# Side chains at the interface of a minibinder and a DUF222 protein

Our target is a DUF222 domain-containing protein from Actinomycetes.

Target sequence: MNTNDIGHAYEGLLRVAADLTSASLDQQERADTDWTLCHVALSDRLLADAAREVLAGRPPLVDNLPAMEPSAISSLIRSTTHEERVDLVRRNGAEFVDLLARTPEKDEDTPVRLRVFGRDGQHVTDGEMTWGELVRLRAESHLPGHAARLAGFLAAAQNREQRG

Starting minibinder: MLDELFKGLEKVLTKFDPEKLFAFSYFAHQFKKGKGSDLENMERFLELLIKFYEKNKDKMTEEERKLLIELIKEVAEMVKEEKKKEKKKK

In silico complex, binder last:
Amino acid sequence: MNTNDIGHAYEGLLRVAADLTSASLDQQERADTDWTLCHVALSDRLLADAAREVLAGRPPLVDNLPAMEPSAISSLIRSTTHEERVDLVRRNGAEFVDLLARTPEKDEDTPVRLRVFGRDGQHVTDGEMTWGELVRLRAESHLPGHAARLAGFLAAAQNREQRG
Amino acid sequence: MLDELFKGLEKVLTKFDPEKLFAFSYFAHQFKKGKGSDLENMERFLELLIKFYEKNKDKMTEEERKLLIELIKEVAEMVKEEKKKEKKKK
């Protein structure tokens, strides 16, 4: 599969996350940054597993609950530093992108079952889409959305430094 | 028209509740395909939009509130029209 867009999306997120290393974030901004990086790293793992199912010729089930689970995210935050979380997104993202690069274009049509959960573990919807559609959503909406939020924290921190 | 509303929604979600980016992107994608969701998916999306708006409206700018209200109205009309279609098929 073509990986240019998804690769650029990861680069954008990782660049902002690296810039946040030295930023003076407030408590909520730090909590949201930590949550975001852990969420992305855990969802990278889920999607790499799904990519392996696609390569094996099996339609995957993508269940996002493990990447939303408060105890899993809290445990990951407690066991890592910011820099380690950025590195985890980089490594897990690179593995996912490598699996996509090895995936034939015809497998973009593989049906994917979705189980979507919200932050509180509540079931949001069951859905279906193709593998190619799911990857495009991550590249065009999901990763850029997280990158934009983190960029907002960076800009706010810089603005506070200029005032103070 | 809907494309502009969904792009606006994405920006507001990014600001207030990025955890819902995937779920809302899924629904936006279904509408862009021209199929719309089935009635159950449309009703679920409407419910999520209303909850998101009510939770965050006091923190929104006037423009953000207007965008969300317009999107809620559009989705609500789609639900209403889909209910009419299901009654006619019976």

Every structure and outcome here is a computer prediction, and none has been tested by experiment.

## Helix 2 and its neighbours

We begin with E19M/F22Y/R44F. On the binder, E19 lies against the target's W35 and M68 and forms a salt bridge with R119. F22, also in helix 2, rests on target L114, V116, L134 and H142, while R44 in helix 3 hydrogen-bonds to the backbone of target V124.

This mutant is predicted to bind worse, and no reliable pose emerges. Removing two polar links while pushing a hydroxyl into a largely greasy site could explain that, but we cannot separate the effects.

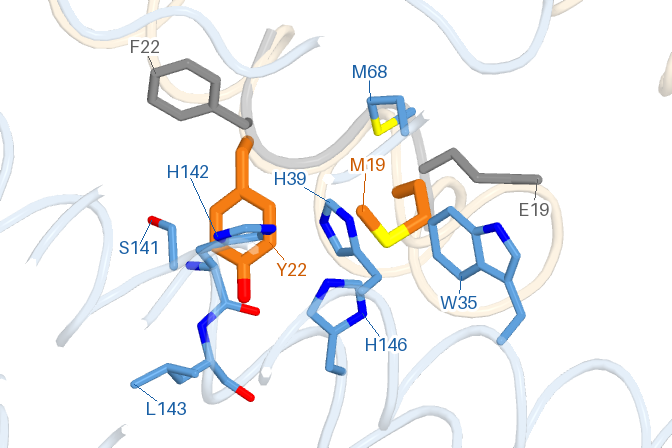
F22Y and E19M are overlaid on the starting pose near target W35, M68 and H142, with old side chains gray, new ones orange and target residues blue. In every panel, a dashed line is a polar contact in that particular model; the text follows the consensus of the predictions, so the two can differ.

Next comes E19Y/L21Q/H29Y, all in helix 2. Besides the salt-bridging E19, it replaces L21, which touches target G145 and H146, and H29, which rests on target M129 and hydrogen-bonds to E133.

We get a predicted loss of affinity, so the starting sequence remains our working design. With no trustworthy placement on the target, we can only suspect the loss of the original polar pairings or of the leucine's packing.

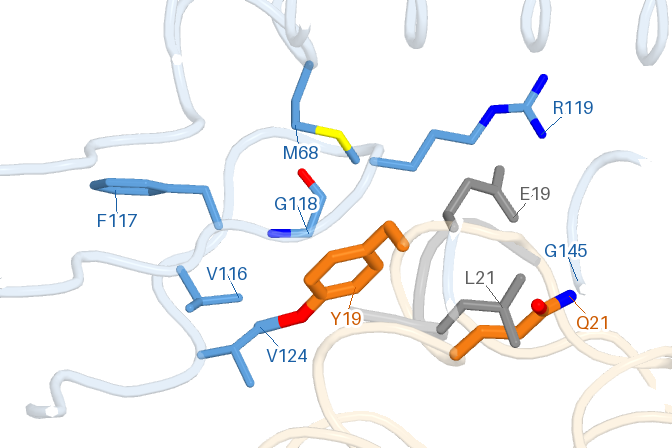
E19Y and L21Q are shown with target M68, R119 and G145.

Now take P18I/L21Y. Near the start of helix 2, P18 leans on target R149, a turn away from L21 and its contacts with target G145 and H146.

What follows for predicted binding is no net effect, and we keep the working design. I18 reaches target H146 as well as R149, and Y21 covers S141, H142 and G145. However, F22 loses target L114 and R44 lets go of V124, so the gains and losses may cancel.

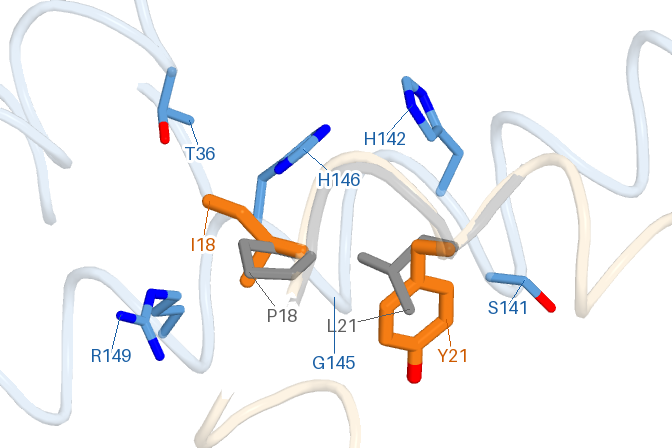
L21Y and P18I appear beside target S141, H142, G145, H146 and R149.

## Helix 1 and the target surface from E140 to R149

In T14I/N41H/M78A, T14 of helix 1 sits against target A148 and R149, hydrogen-bonding to R149 through its own backbone. N41 of helix 3 hydrogen-bonds to target T125, and M78 of helix 4 has no lasting target contact.

The interface is predicted to bind better, and this mutant becomes the working design. I14 extends its packing to target G145, H41 bonds to the backbone of target D126, and A78 stays off the interface. The binder's Q30 also finds the backbone of target E128, although F22 loses L114. Isoleucine plausibly suits the exposed glycine and alanine better than threonine, but no substitution can claim the gain alone.

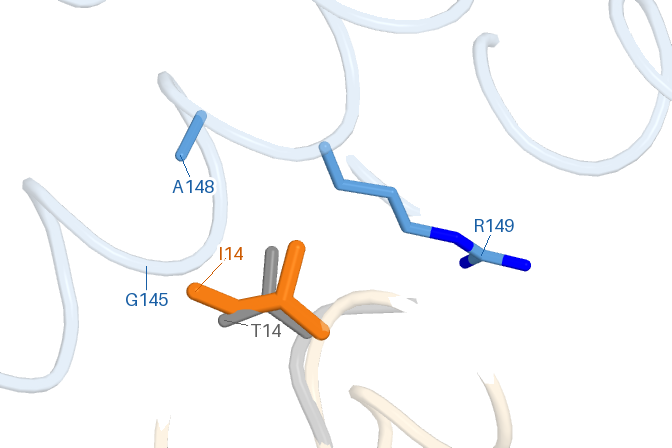
T14I is shown against target G145, A148 and R149.

A turn earlier in helix 1, E10 hydrogen-bonds to target S141. Here we try E10R.

The result is predicted parity, so E10 stays. The arginine bonds to the backbone of target E140, and S25 gains contacts with target L137 and S141, while F27 and H29 lose theirs with target V124 and L137, respectively. It looks like an even trade.

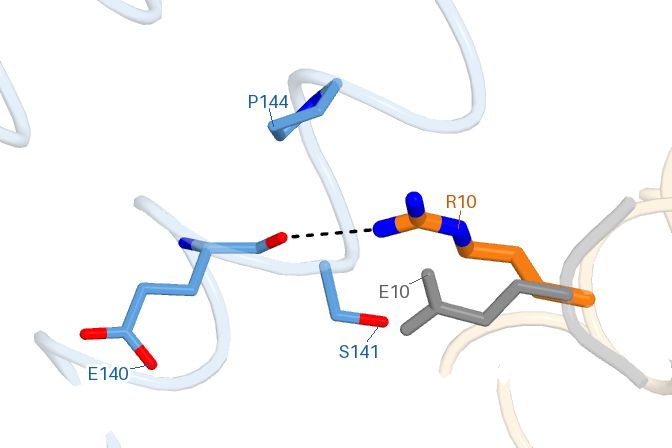
E10R is drawn with target E140, S141 and P144.

With E10Q, the side chain that bonds to target S141 keeps its size and gives up its charge.

Modelled binding is essentially unchanged, and again E10 stays. Glutamine bonds to the backbone of target S141. Negative, positive and neutral residues all find a partner here, which suggests that charge matters little.

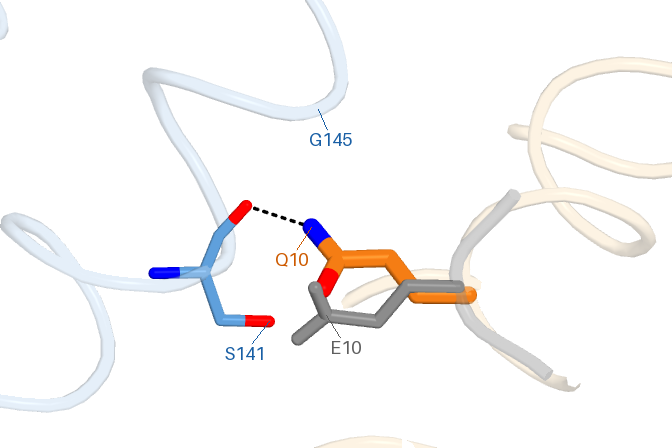
E10Q is drawn with target S141 and G145.

## Along helix 2 and the target's strands

E19S shortens the glutamate that, in the working design, touches target W35 and forms the salt bridge with R119.

This mutant is predicted to bind better, and we carry it forward. Serine still touches target W35 and R119, and the backbone of the binder's K15 regains a hydrogen bond to target R149. Perhaps a small residue lets this end of the helix settle, which would also fit the poorer mutants containing methionine or tyrosine here. The salt bridge appears dispensable.

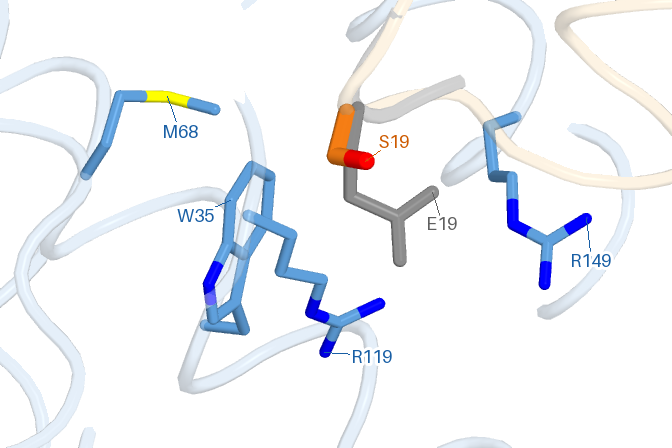
E19S is shown among target W35, M68, R119 and R149.

Two turns along, Y26 lies across the target's strand residues L114, T125, G127 and M129. We substitute it with Y26A.

The predicted loss of affinity is large. Alanine only grazes target L114, V116 and M129. Despite new contacts from F22 and Q30, the binder loses the packing of F27 on target T125, the salt bridge from K33 to target E133, and the bond from H41 to target D126. The ring seems to be an anchor that also positions its neighbours.

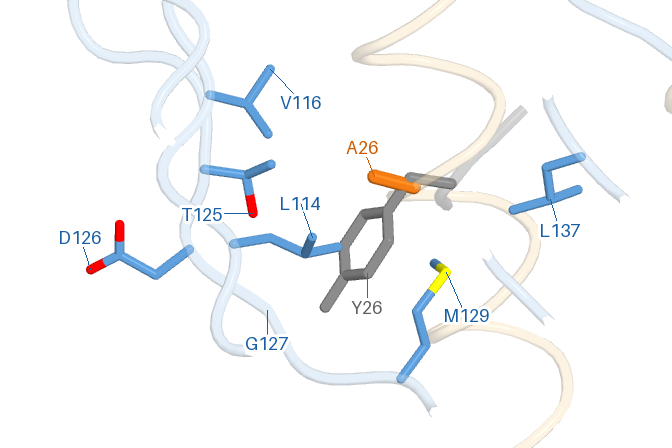
Y26A is shown with target L114, V116, T125, G127 and M129.

P18A/L21T/Y26S changes that same tyrosine, along with the proline on target R149 and the leucine on target G145.

What follows is a severe predicted impairment, with no dependable pose. Removing the ring could be enough, judging from Y26A, though the other substitutions may contribute.

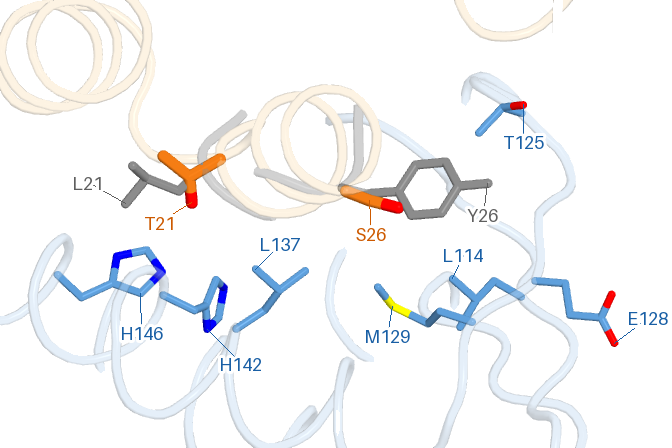
Y26S and L21T are overlaid on the working design's pose near target L114, T125, M129 and H146.

In S25Y/K33R/R44M, S25 touches target L137, K33 pairs with target E133, and R44 hydrogen-bonds to the backbone of target H123 and V124.

The interface is predicted to bind far worse. Y25 lies on target L137 and S141 and bonds to the S141 backbone, and R33 keeps the salt bridge. M44 touches target V124 and T125 but cannot replace the arginine's hydrogen bonds. That loss, or crowding by the tyrosine, may be responsible.

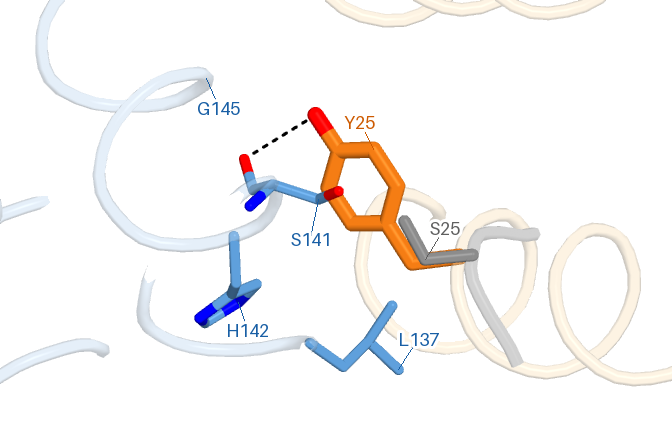
S25Y appears beside target L137, S141, H142 and G145.

F27M replaces the helix 2 ring that covers target V124 and T125.

Here we see a predicted drop in affinity. Methionine holds only target T125, and the binder's L48 picks up V124. A flat, rigid ring probably covers this stretch of strand better than a flexible chain.

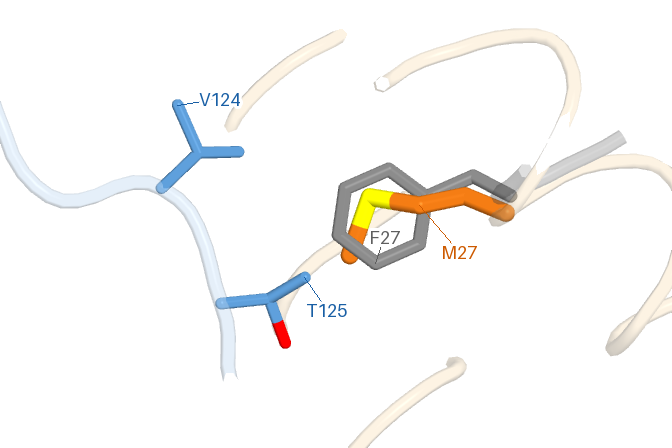
F27M is drawn with target V124 and T125.

## Around the interface and across its centre

L13I alters a helix 1 residue with no persistent target contact.

Predicted binding shows no net change, so we retain leucine. Isoleucine also stays clear of the target. Elsewhere L21 gains target H142 and R44 loses its bond to target H123, small adjustments that seem to balance.

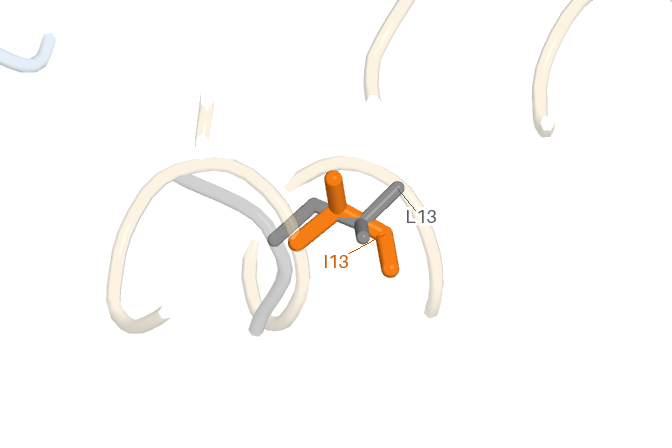
L13I is shown with no target residue near enough to draw.

P18S/Y26F changes the proline against target R149 and removes the hydroxyl from the ring on target L114, T125, G127 and M129.

This mutant is predicted to bind better and becomes the working design. Both new residues keep the old contacts, and H41 adds a hydrogen bond to target T125. The hydroxyl looks unnecessary on this largely nonpolar patch, but either substitution could supply the gain.

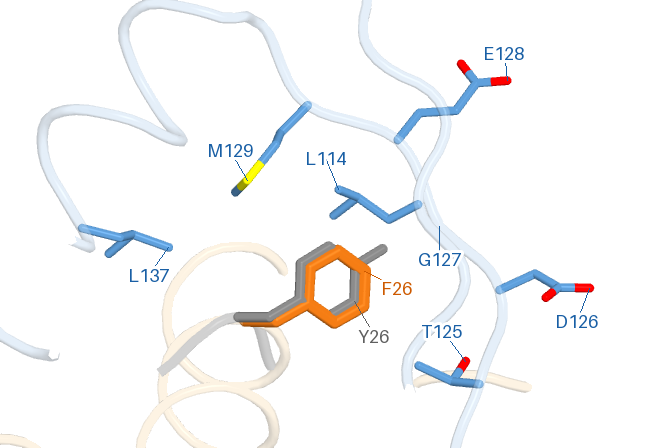
Y26F is shown against target L114, T125, G127 and M129.

F26A/L48A trims that phenylalanine together with L48, which just brushes target V124.

The predicted affinity falls sharply. A26 hardly reaches the target's strands, A48 makes no stable contact, and the binder shifts. I14 loses its packing on target G145 and A148 and its backbone bond to R149. E10 pairs with target R136, but like charges also meet: E10 with target E133, and K7 with target R136. As with Y26A, the missing ring is the likely cause.

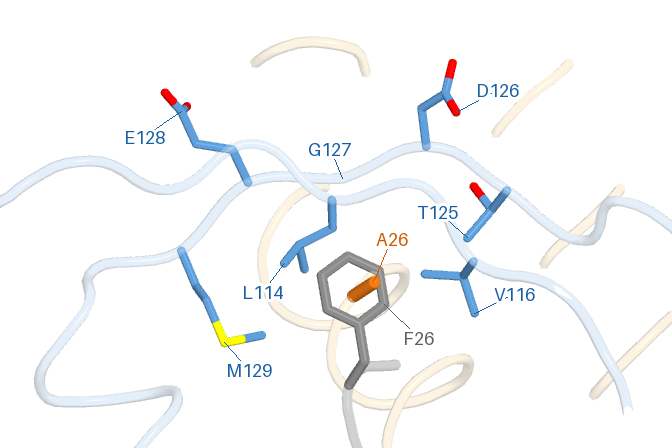
F26A is shown with target L114, V116, T125, G127 and M129.

In L21F/Q30D/L48F, L21 rests on target G145, while Q30 and L48 only skim target E128 and V124, respectively.

What follows is a large predicted impairment, and no convincing pose is found. An aspartate near target E128 could be repelled, and the new rings could crowd the interface. Since tyrosine was tolerated at 21 in an earlier mutant, bulk there is an uncertain explanation.

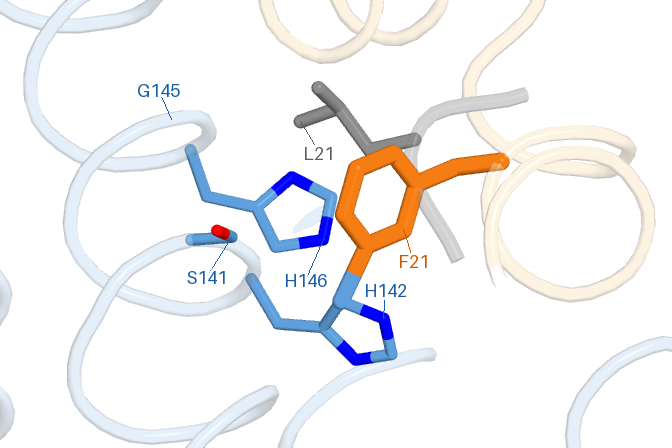
L21F is drawn with target S141, H142, G145 and H146.

K20L replaces a helix 2 lysine that makes no sustained contact with the target.

The mutant is predicted to bind worse. Leucine makes no lasting contact either, and L21 even gains target H146. The contacts do not explain this result.

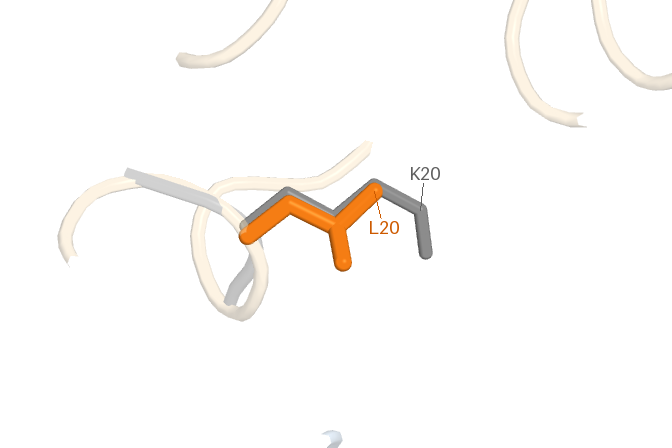
K20L is shown with no target residue within drawing range.

S18E puts an acidic side chain in place of the serine touching target R149.

We get a large predicted loss of affinity. Yet the glutamate forms a salt bridge with target R149 and hydrogen-bonds to T36 and H146. The cost of stripping water from its charge may outweigh these links, though the contacts themselves offer no explanation.

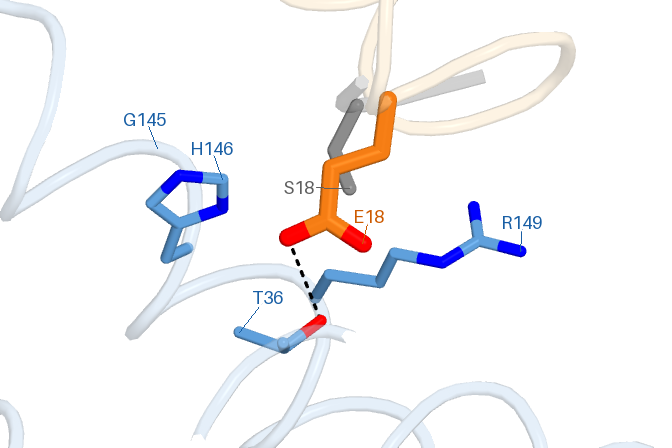
S18E appears among target T36, G145, H146 and R149.

L21K/F22Y/F26M changes three hydrophobic residues of helix 2: L21 on target G145, F22 on target V116 and L134, and F26 on the patch around target M129.

Predicted binding is badly impaired, and no credible pose remains. Adding a charge and a hydroxyl while removing a ring probably disrupts the nonpolar face. Both mutants containing F22Y fare poorly, but neither isolates it.

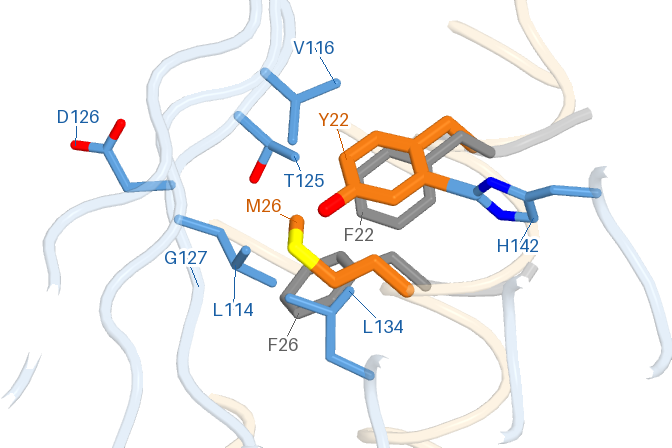
F26M and F22Y are shown with target L114, V116, T125, L134 and H142.

## What this target wants

The best design carries T14I/P18S/E19S/Y26F/N41H/M78A. It is predicted to bind far better than the starting sequence, with a confidently modelled interface.

Final minibinder: MLDELFKGLEKVLIKFDSSKLFAFSFFAHQFKKGKGSDLEHMERFLELLIKFYEKNKDKMTEEERKLLIELIKEVAEAVKEEKKKEKKKK

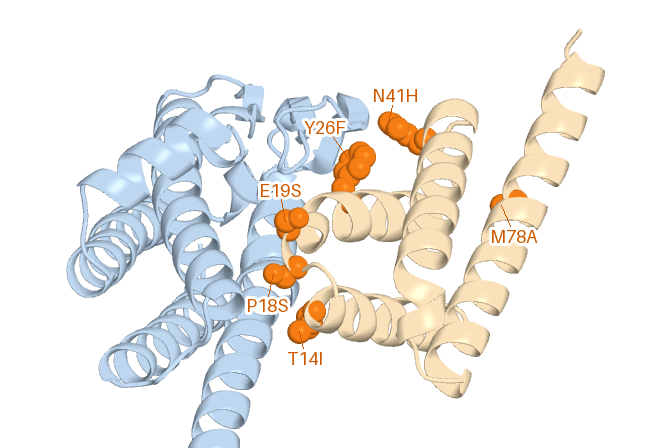
The final complex shows the target in pale blue and the binder in pale orange, with side chains that differ from the start as orange spheres.

The predictions favor a hydrophobic face on helix 2. The clearest requirement is an aromatic ring at binder position 26, over target L114, T125, G127 and M129. Beside it, F27 covers target V124 and T125, and F22 meets target V116 and L134. I14 and L21 extend the face toward target G145, although the evidence for 14, 21 and 22 comes only from combined substitutions.

Around that face, the favored design keeps polar links: H29 and K33 to target E133, H41 to target T125 and D126, and R44 to the backbone of target V124. Serine suits 19 and is accommodated at 18, while position 10 accepts long polar residues whatever their charge.

The predictions argue against a small residue at 26, methionine at 27, glutamate at 18 and leucine at 20. They also caution against chasing salt bridges: on this target, modelled binding improves when one is removed at 19 and falls sharply when one is added at 18.